Minibinder design against an endonuclease/exonuclease/phosphatase domain protein

The target was an endonuclease/exonuclease/phosphatase domain-containing protein. Its binding site combined a polar pocket with a long neighbouring loop rich in hydrophobic residues and arginines. All structures and binding outcomes here were computed by evaluating modelled interfaces, and none was measured.

Target sequence: MRLATFNILHGRSLVDDRVDVDRFADAVRALDADVLALQEVDRDQPRSHRADLTAVAAEAAGAVEHRFVATLVGEPGVWTAPTGEHQPGRAAYGIAVVSRFPVSAWRTVLLPAPRTRVPVRFPGSRLPTLVRDEPRAALVARVDAPGGPLTVACTHLTFVPGRNLTQLVRLTRSLAAETPDGEPVVLLGDLNIDAPQAARTSGWRPLASAATFPVGEPARQLDHVLAHGAVRATEPGVAVDTGLSDHRALVVPVALGGEHHASPTRAHAADEDHAPPTAAVGEPRRRAARTVED

Starting binder, 83 residues in four helices: MKKLPYISSSEYYALMDAAKDNTEASKARAFKVLEKVFKRNGQDLEEFLEAVIAGKTDDPFSPDEIEGAKQLLKDYRAYKAKQ

Computed backbone of the complex, before any changes:
């Protein structure tokens, strides 16, 4: 099956500085993803022609399931920080998952949203810190995939160095704790973290290695597919210039299973091994981060 | 009270790239990015800087930050006059 992650920049092309909903649909169709994680997704925003871009992506992908989680609510000028709940009938901006396979469970993980200012530089001086970081969440789907259940998480972590590492650790711990023993998990998203640091910090296996940003001449991998458990890439991942966004999409063919139950054996190879989690005790575990269920 | 605007990842990277050196061209690029950030939040950069100086923001600024905002407002007005 093909997994993909794509930071869509609300459907905007850098070539014409416009959102074209049909062009966005064509880009999604061309990815040919079975499960697609989207970041920077508009819903009912004037700048994207009041489209439901998650629904557009679902139709274009031939998905049977889709979901959107707002990280900002309202329109520019009246933006508020949501709780990560779905807010139908309002303009919003957030993350989404679309799936060609049935989803047996959905949940939202709220990440620590710092209310602190973002340090920026201005030529010749340090500015007052005039701006805030956007609220962050993860959208988690338990997918009834070919070969068995697969948990797929979509996120868009902060770009603030250090804070993105803390968010990644909390998210991967939450995903591991809340996923049934023996079921694989994949984290898809714009982590705003370079590949060696994302793998090292999470302890999860990267399933793709390709620069994704900036779209024209990519020099950094900011978008990732990180795996825990019995899931592996069957072909090298590809960063796709879709004709929109400032990011490339990252697409990786995967299969469930794969019988590499060895300890990490060599430091410089991609980790294809997994260890099954220890059997869960019979009682529910507390979540590592605040979670809002639909 | 004026709220601090949200900055996106792409806007942050554009701003950091524009701020690589201390030239008038770099200042002009950085102001264009900041204008876009404030406009995306339904705000005006000049009006916001005036609110910072007047202590009329929902997240207060220190005296040193207010002095920085005064200088930035002066530089921004000079930039606008050239447009």
């Amino acid at each position: 099956m093909r997994l993909a992650t794509f930071n869509i920049l609300h459907g905007r092309s850098l070539v014409d500085d416009r959102v074209d909903v049909d062009r966005f649909a064509d880009a999604v169709r061309a990815l040919d993803a079975d499960v697609l994680a989207l970041q920077e997704v508009d819903r009912d925003q004037p700048r994207s022609h009041r489209a439901d871009l998650t629904a557009v992506a679902a139709e274009a992908a031939g998905a049977v399931e889709h979901r959107f989680v707002a990280t900002l609510v309202g329109e520019p000028g009246v933006w508020t920080a949501p709780t990560g709940e779905h807010q139908p009938g309002r303009a919003a901006y957030g993350i989404a998952v679309v799936s060609r396979f049935p989803v047996s469970a959905w949940r939202t993980v709220l990440l620590p949203a710092p209310r602190t200012r973002v340090p920026v530089r201005f030529p010749g001086s340090r500015l007052p810190t005039l701006v805030r970081d956007e609220p962050r969440a993860a959208l988690v789907a338990r997918v009834d995939a070919p070969g068995g259940p697969l948990t797929v998480a979509c996120t868009h972590l902060t770009f603030v160095p250090g804070r993105n590492l803390t968010q990644l650790v909390r998210l991967t711990r939450s995903l591991a704790a809340e996923t049934p023993d023996g079921e694989p998990v994949v984290l898809l998203g714009d982590l705003n973290i370079d590949a060696p640091q994302a793998a090292r910090t999470s302890g999860w296996r990267p399933l793709a290695s390709a620069a994704t940003f900036p779209v024209g001449e990519p020099a950094r991998q900011l978008d990732h597919v990180l795996a825990h458990g019995a899931v592996r890439a069957t072909e090298p991942g590809v960063a796709v210039d879709t004709g929109l966004s400032d990011h490339r999409a990252l697409v990786v063919p995967v299969a469930l299973g794969g019988e590499h139950h060895a300890s990490p054996t060599r430091a410089h190879a991609a980790d294809e091994d997994h260890a099954p989690p220890t059997a869960a005790v019979g009682e529910p575990r507390r979540r590592a981060a605040r979670t809002v269920e639909d | 009270m004026k709220k601090l605007p949200y900055i996106s990842s792409s806007e942050y990277y554009a701003l950091m790239d524009a701020a690589k050196d201390n030239t008038e061209a770099s200042k002009a690029r950085a102001f264009k990015v900041l204008e876009k950030v404030f406009k995306r939040n339904g705000q005006d950069l000049e009006e916001f800087l005036e609110a910072v100086i007047a202590g009329k923001t929902d997240d207060p600024f220190s005296p040193d930050e207010i002095e920085g905002a005064k200088q930035l407002l002066k530089d921004y007005r000079a930039y606008k006059a050239k447009q």

The target's long loop ran roughly from Arg117 to Pro135, and His156, Phe159 and Asn192 lay in and around the pocket. Every swap was in the binder, and each variant was built on and compared with the incumbent, the best design up to that point.

1. By the model's reckoning, the Ser9→Val variant was a weaker binder than the incumbent. Ser9, in the first helix, had hydrogen-bonded to the target's His156 and Asn192. Valine kept only the contact with Phe159, and the binder's Asp59 also lost its hold on the target's Arg117. A side chain unable to hydrogen-bond probably left the pocket's polar groups without a partner.

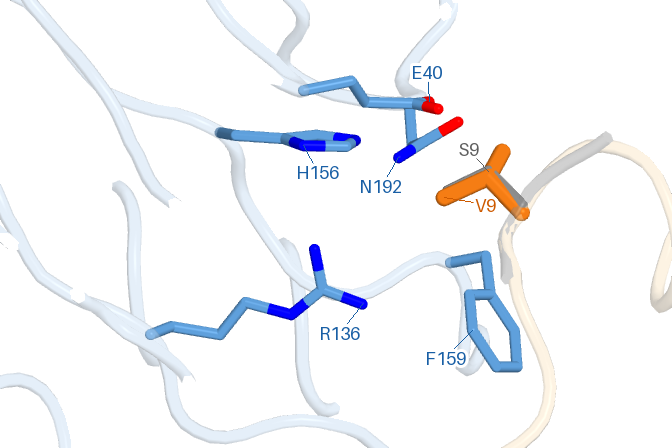
Ser9→Val near the target's His156, Phe159 and Asn192, with the old side chain gray, the new one orange and target residues blue. Throughout, dashed lines are the polar contacts of just the one model drawn; the discussion ignores those that don't recur across predictions.

2. Ile7→Glu/Phe31→His/Arg40→Gln in the binder was predicted to weaken binding greatly. Ile7 had rested against the target's Val118, Val131 and Phe159, Phe31 had met Phe122, and Arg40 had formed a salt bridge with Glu134. The variant could not be placed reliably, so its contacts were unknown. A charge among hydrophobic neighbours is usually costly, but no single swap could be blamed.

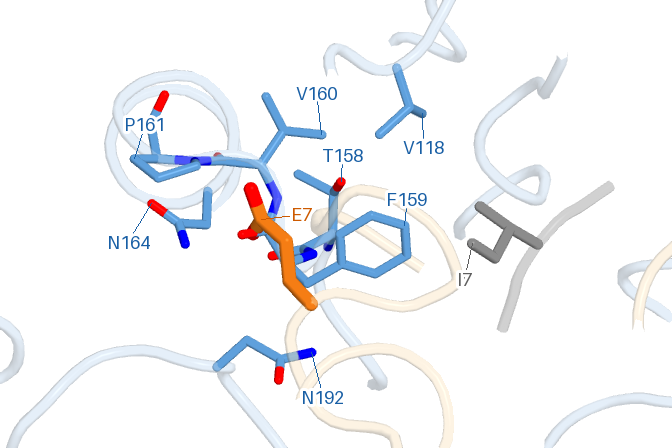
Ile7→Glu near the target's Val118 and Phe159, with the variant laid onto the earlier design's pose.

3. Leu4→Ile/Ser9→Gln/Phe61→Val, applied to this binder, yielded a tighter predicted binder and became the incumbent. Gln9 kept serine's hydrogen bonds to the target's His156 and Asn192 and reached Asp190 and His247 as well. Ile4, in the N-terminal loop, added contact with Val131 and a backbone hydrogen bond to Arg132. Val61 only grazed Arg117, where phenylalanine had covered Arg117, Pro128 and Leu130. Glutamine's longer reach, with an amide that both donates and accepts hydrogen bonds, was a plausible source of the gain, though it was not tested alone.

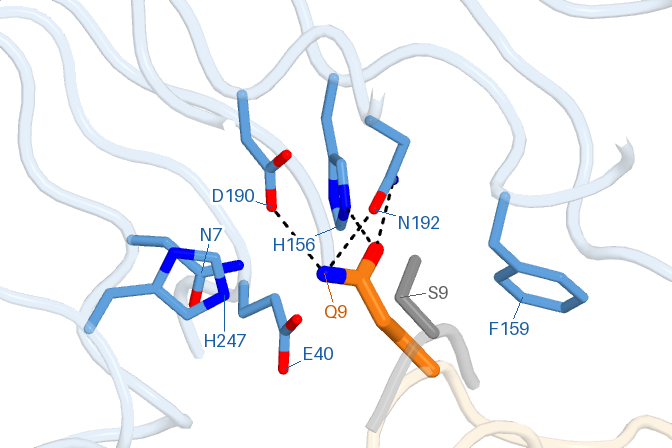
Ser9→Gln among the target's His156, Asp190, Asn192 and His247.

4. Ile4→Lys amounted to a downgrade in predicted binding. Lysine kept the target's Leu130, Val131 and Arg132, including the backbone hydrogen bond, but traded Arg117 for Thr129. The binder's Asp59 also lost its salt bridge to Arg117. A positive charge was probably unwelcome so near these arginines, where leucine and isoleucine had both fitted.

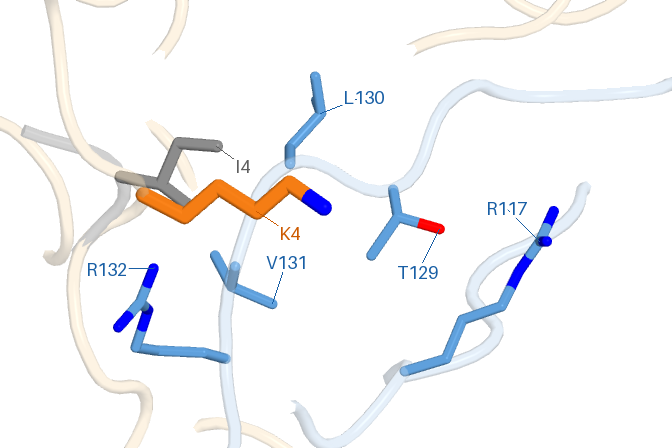
Ile4→Lys beside the target's Arg117, Leu130, Val131 and Arg132.

5. The model rated the Gly68→Leu variant a stronger binder than the incumbent, and it was carried forward. Gly68, in the fourth helix, had made no lasting contact, whereas leucine lay against the target's Arg126 and Pro128. The binder's Phe38 and Leu49 also engaged the target's Leu130, and its Glu65 hydrogen-bonded to the backbone of Thr129, although Ile4 lost its Leu130 contact and backbone hydrogen bond. Leucine likely helped by covering unused surface, and perhaps by steadying the helix.

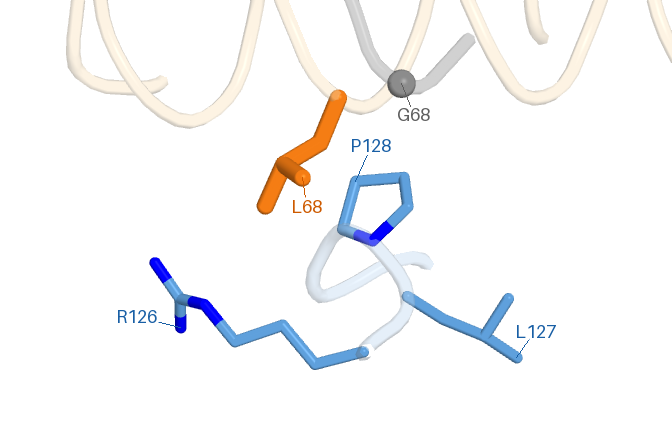
Gly68→Leu beside the target's Arg126, Leu127 and Pro128.

6. Tyr12→Glu/Ala19→Ile/Val52→Leu was predicted to weaken binding sharply. Tyr12, in the first helix, had sat against the target's Val118 and Phe159. Glutamate lost Val118 and brought a negative charge close to Asp133, while the binder's Gln9 lost its hydrogen bond to Asp190. Ile19 extended alanine's Phe122 contact to Val120 and Arg121, and position 52 remained marginal. Charge repulsion and lost aromatic packing were the likeliest causes, though the swaps were not separated.

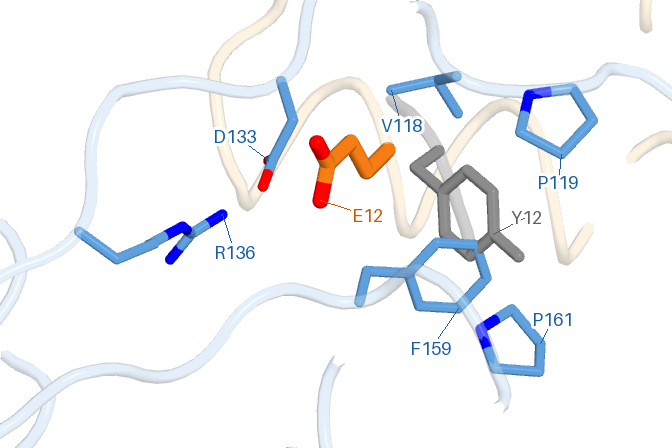
Tyr12→Glu near the target's Val118, Asp133 and Phe159.

7. Ser8→Tyr/Ala19→Ser/Phe38→Tyr yielded a much looser binder in the model. Tyr8 found a hydrogen bond to the target's Arg47, and Ser19 met Pro123 instead of Phe122. In the second helix, Tyr38 exchanged phenylalanine's packing against Leu130 and Val131 for a hydrogen bond to the Leu130 backbone. The binder's Asp59 and Glu65 lost hydrogen bonds to Arg117 and the Thr129 backbone, respectively. The new polar contacts apparently did not repay these losses, but each swap's share was unknown.

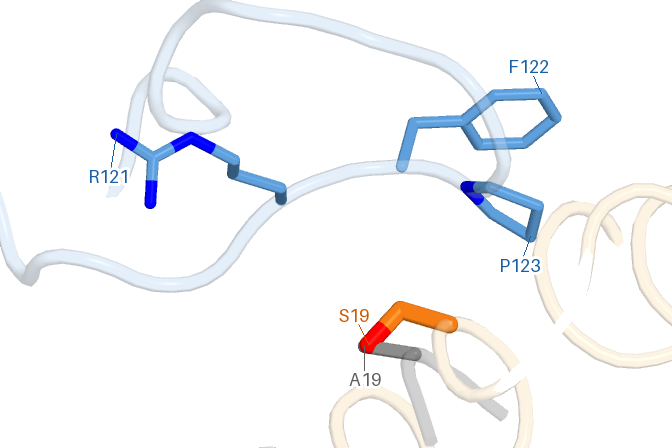
Ala19→Ser beside the target's Arg121, Phe122 and Pro123.

8. Ala19→Gly counted as an upgrade to predicted binding and gave the new incumbent. Alanine, in the first helix, had rested on the target's Phe122, while glycine only brushed Phe122 and Pro123. The contacts did not explain the gain. Extra room or backbone freedom may have helped, which would fit the poor showing of the isoleucine and serine variants, although both carried other swaps.

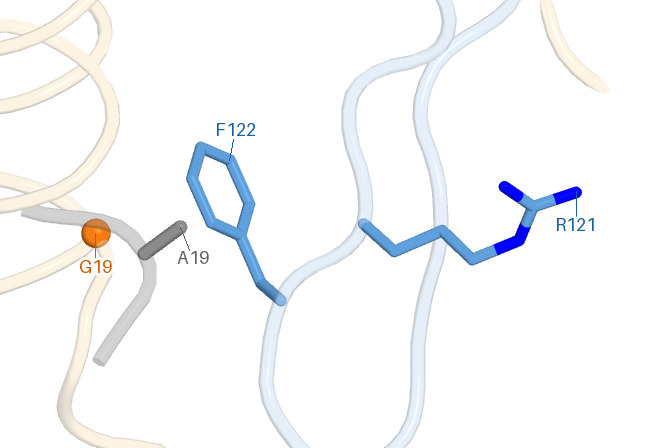
Ala19→Gly beside the target's Arg121 and Phe122.

9. By the model's reckoning, the Ser8→Gly variant bound more weakly than the incumbent. Both residues, just ahead of the first helix, made only glancing contact with the target's Phe159. Elsewhere, the binder's Leu15, Phe38 and Ala69 lost the target's Phe122, Leu130 and Pro128, respectively, while its Met16 gained Val120 and Arg121. Serine often caps the start of a helix, so its value may have been structural.

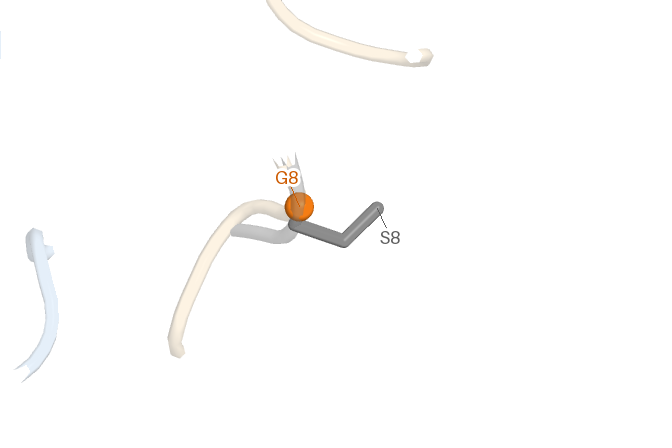
Ser8→Gly, with no target residue close enough to be drawn.

10. Leu49→Ile in the binder left predicted binding about as it was, and the incumbent stayed. Leucine, in the third helix, had touched the target's Leu130, whereas isoleucine made no persistent contact. The binder's Glu65 gained a salt bridge to Arg126, and its Leu72 lost the target's Leu127. Either the changes offset one another or this contact mattered little.

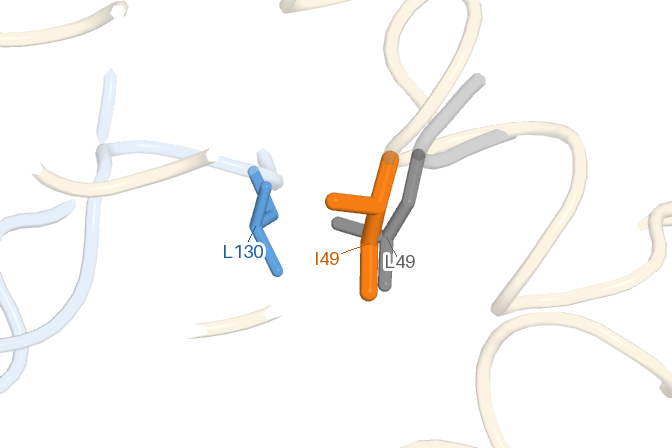
Leu49→Ile near the target's Leu130.

11. Ser10→Gly/Val61→Phe/Asp75→Glu yielded a binder predicted to be roughly equivalent to the incumbent and was not kept. The restored Phe61, in the loop before the fourth helix, spread over the target's Arg117, Pro128, Thr129 and Leu130, far beyond valine's reach. Positions 10 and 75 were peripheral before and after. Meanwhile the binder's Phe38 lost Leu130 and Val131, so the ring may simply have replaced packing supplied from elsewhere.

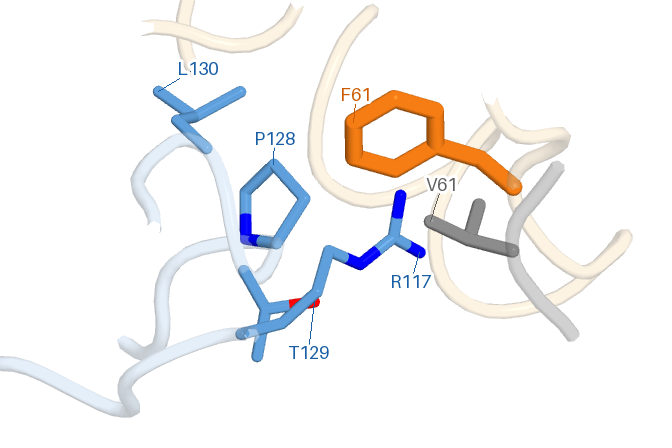
Val61→Phe beside the target's Arg117, Pro128, Thr129 and Leu130.

12. Pro5→Ala came out as a large downgrade to predicted binding. Alanine kept proline's backbone hydrogen bond to the target's Arg132. The binder's Leu15 and Phe38 lost Phe122 and Leu130, but that had also happened in the neutral variant 11, so the contacts did not account for the size of the drop. Proline restricts backbone rotation and may have held the N-terminal loop in shape to pair with the target.

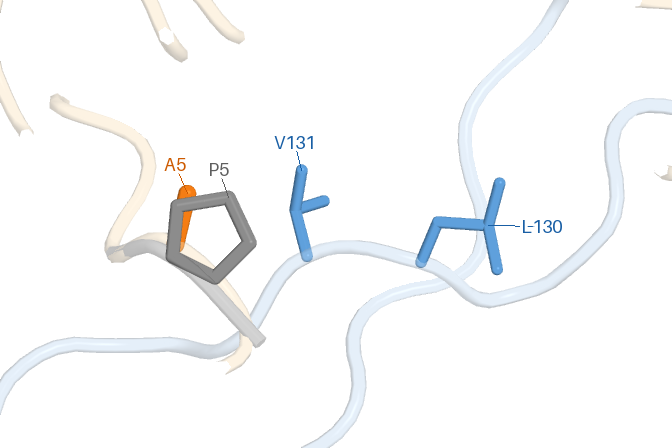
Pro5→Ala near the target's Leu130 and Val131.

13. The model judged the Leu15→Val variant a far weaker binder than the incumbent. Leucine had reached from the first helix to the target's Val120 and Phe122, which the shorter valine scarcely met. The disturbance spread, as the binder's Tyr6 shifted from Asp133 and Glu134 toward Thr80, Ala81 and Pro135, and its Ile7 lost Phe159. Leucine's length probably helped seat the binder, and valine's branching also suits a helix less well.

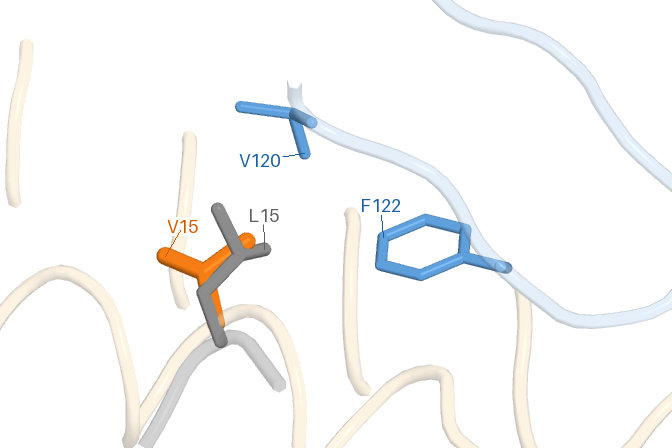
Leu15→Val beside the target's Val120 and Phe122, with the old binder laid onto the new pose.

14. Tyr6→His in the binder was predicted to weaken binding. Tyrosine, in the N-terminal loop, had spanned the target's Leu72, Trp79, Arg132, Asp133 and Glu134. Histidine lost Asp133 and Glu134, and the binder's Ile4 lost Arg117. The smaller, more polar ring probably filled this space less well.

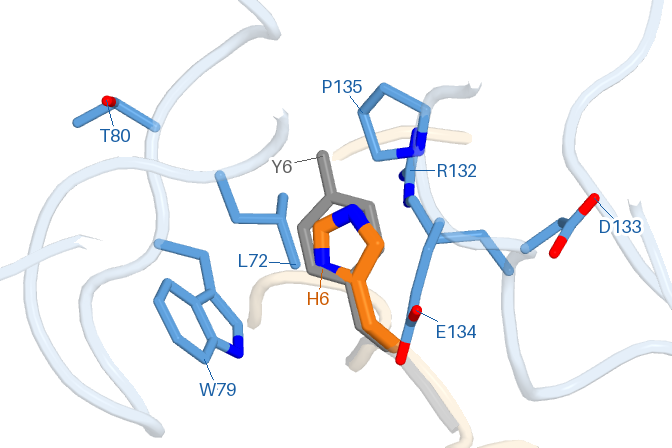
Tyr6→His among the target's Leu72, Trp79, Arg132, Asp133 and Glu134.

15. Glu65→Ala, applied to this binder, yielded a looser modelled complex. From the fourth helix, glutamate had lain along the target's Pro128 and Thr129, hydrogen-bonding to the threonine's side chain and backbone. Alanine retained only a faint touch on Pro128. It lacked both the reach and the acceptor atoms, which likely explained the loss.

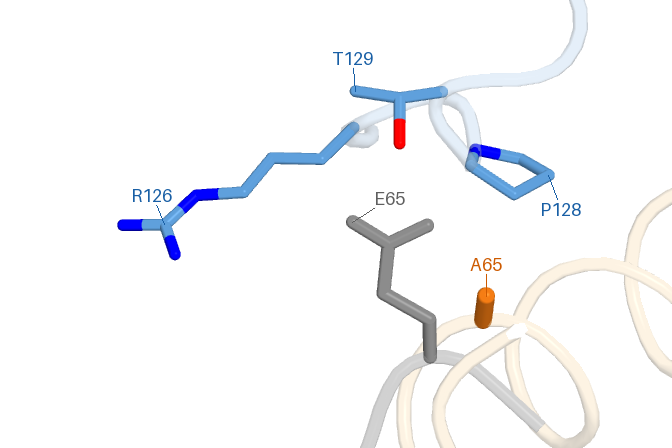
Glu65→Ala near the target's Arg126, Pro128 and Thr129.

16. Tyr6→Trp/Gln9→Tyr/Asp59→Pro was a steep downgrade in predicted binding. Trp6 kept all of tyrosine's target partners and added Pro135. Tyr9 lay against Phe159 and Phe213 but made none of glutamine's hydrogen bonds, and the binder's Tyr13 lost Asn192, Phe213 and Leu222. Pro59 kept the backbone hydrogen bond to Arg117 but gave up the salt bridges to Arg117 and Arg132. Crowding at the pocket and the lost charge pairing were both plausible causes.

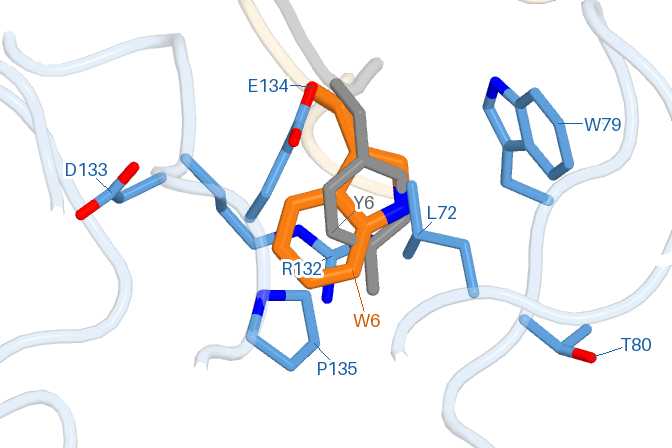
Tyr6→Trp among the target's Leu72, Trp79, Arg132, Glu134 and Pro135.

The best design was variant 8, which carried Leu4→Ile/Ser9→Gln/Ala19→Gly/Phe61→Val/Gly68→Leu. It was predicted to bind far better than the starting design, with a confidently modelled interface.

Final binder: MKKIPYISQSEYYALMDAGKDNTEASKARAFKVLEKVFKRNGQDLEEFLEAVIAGKTDDPVSPDEIELAKQLLKDYRAYKAKQ

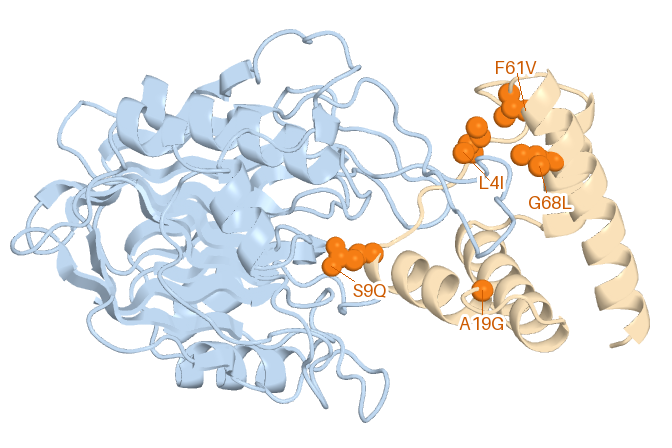
The whole final complex, with the target pale blue, the binder pale orange and side chains that differ from the start as orange spheres.

The predictions favored a binder that held both the pocket and the long loop. At the pocket, they favored a polar side chain at binder position 9, with glutamine reaching the target's His156, Asp190, Asn192 and His247, flanked by the binder's Tyr12 and Tyr13. At the N-terminus, they favored an aliphatic residue at 4, proline at 5, tyrosine rather than histidine at 6 and serine at 8, with the backbones of Pro5 and Ile7 paired to the target's Arg132.

Along the loop, the predictions favored leucine at binder position 15 against the target's Val120 and Phe122, leucine at 68 against Arg126 and Pro128, glutamate at 65 for Thr129, and glycine at 19. The binder's Ile7, Tyr12, Phe38 and Asp59 looked worth keeping, though they were changed only in combinations, while positions 49 and 61 appeared tolerant. The changes to avoid, by these predictions, were a hydrophobic or bulky residue at 9, a positive charge at 4, shorter side chains at 15 or 65, a more flexible backbone at 5 or 8 and, less certainly, negative charges at 7 or 12.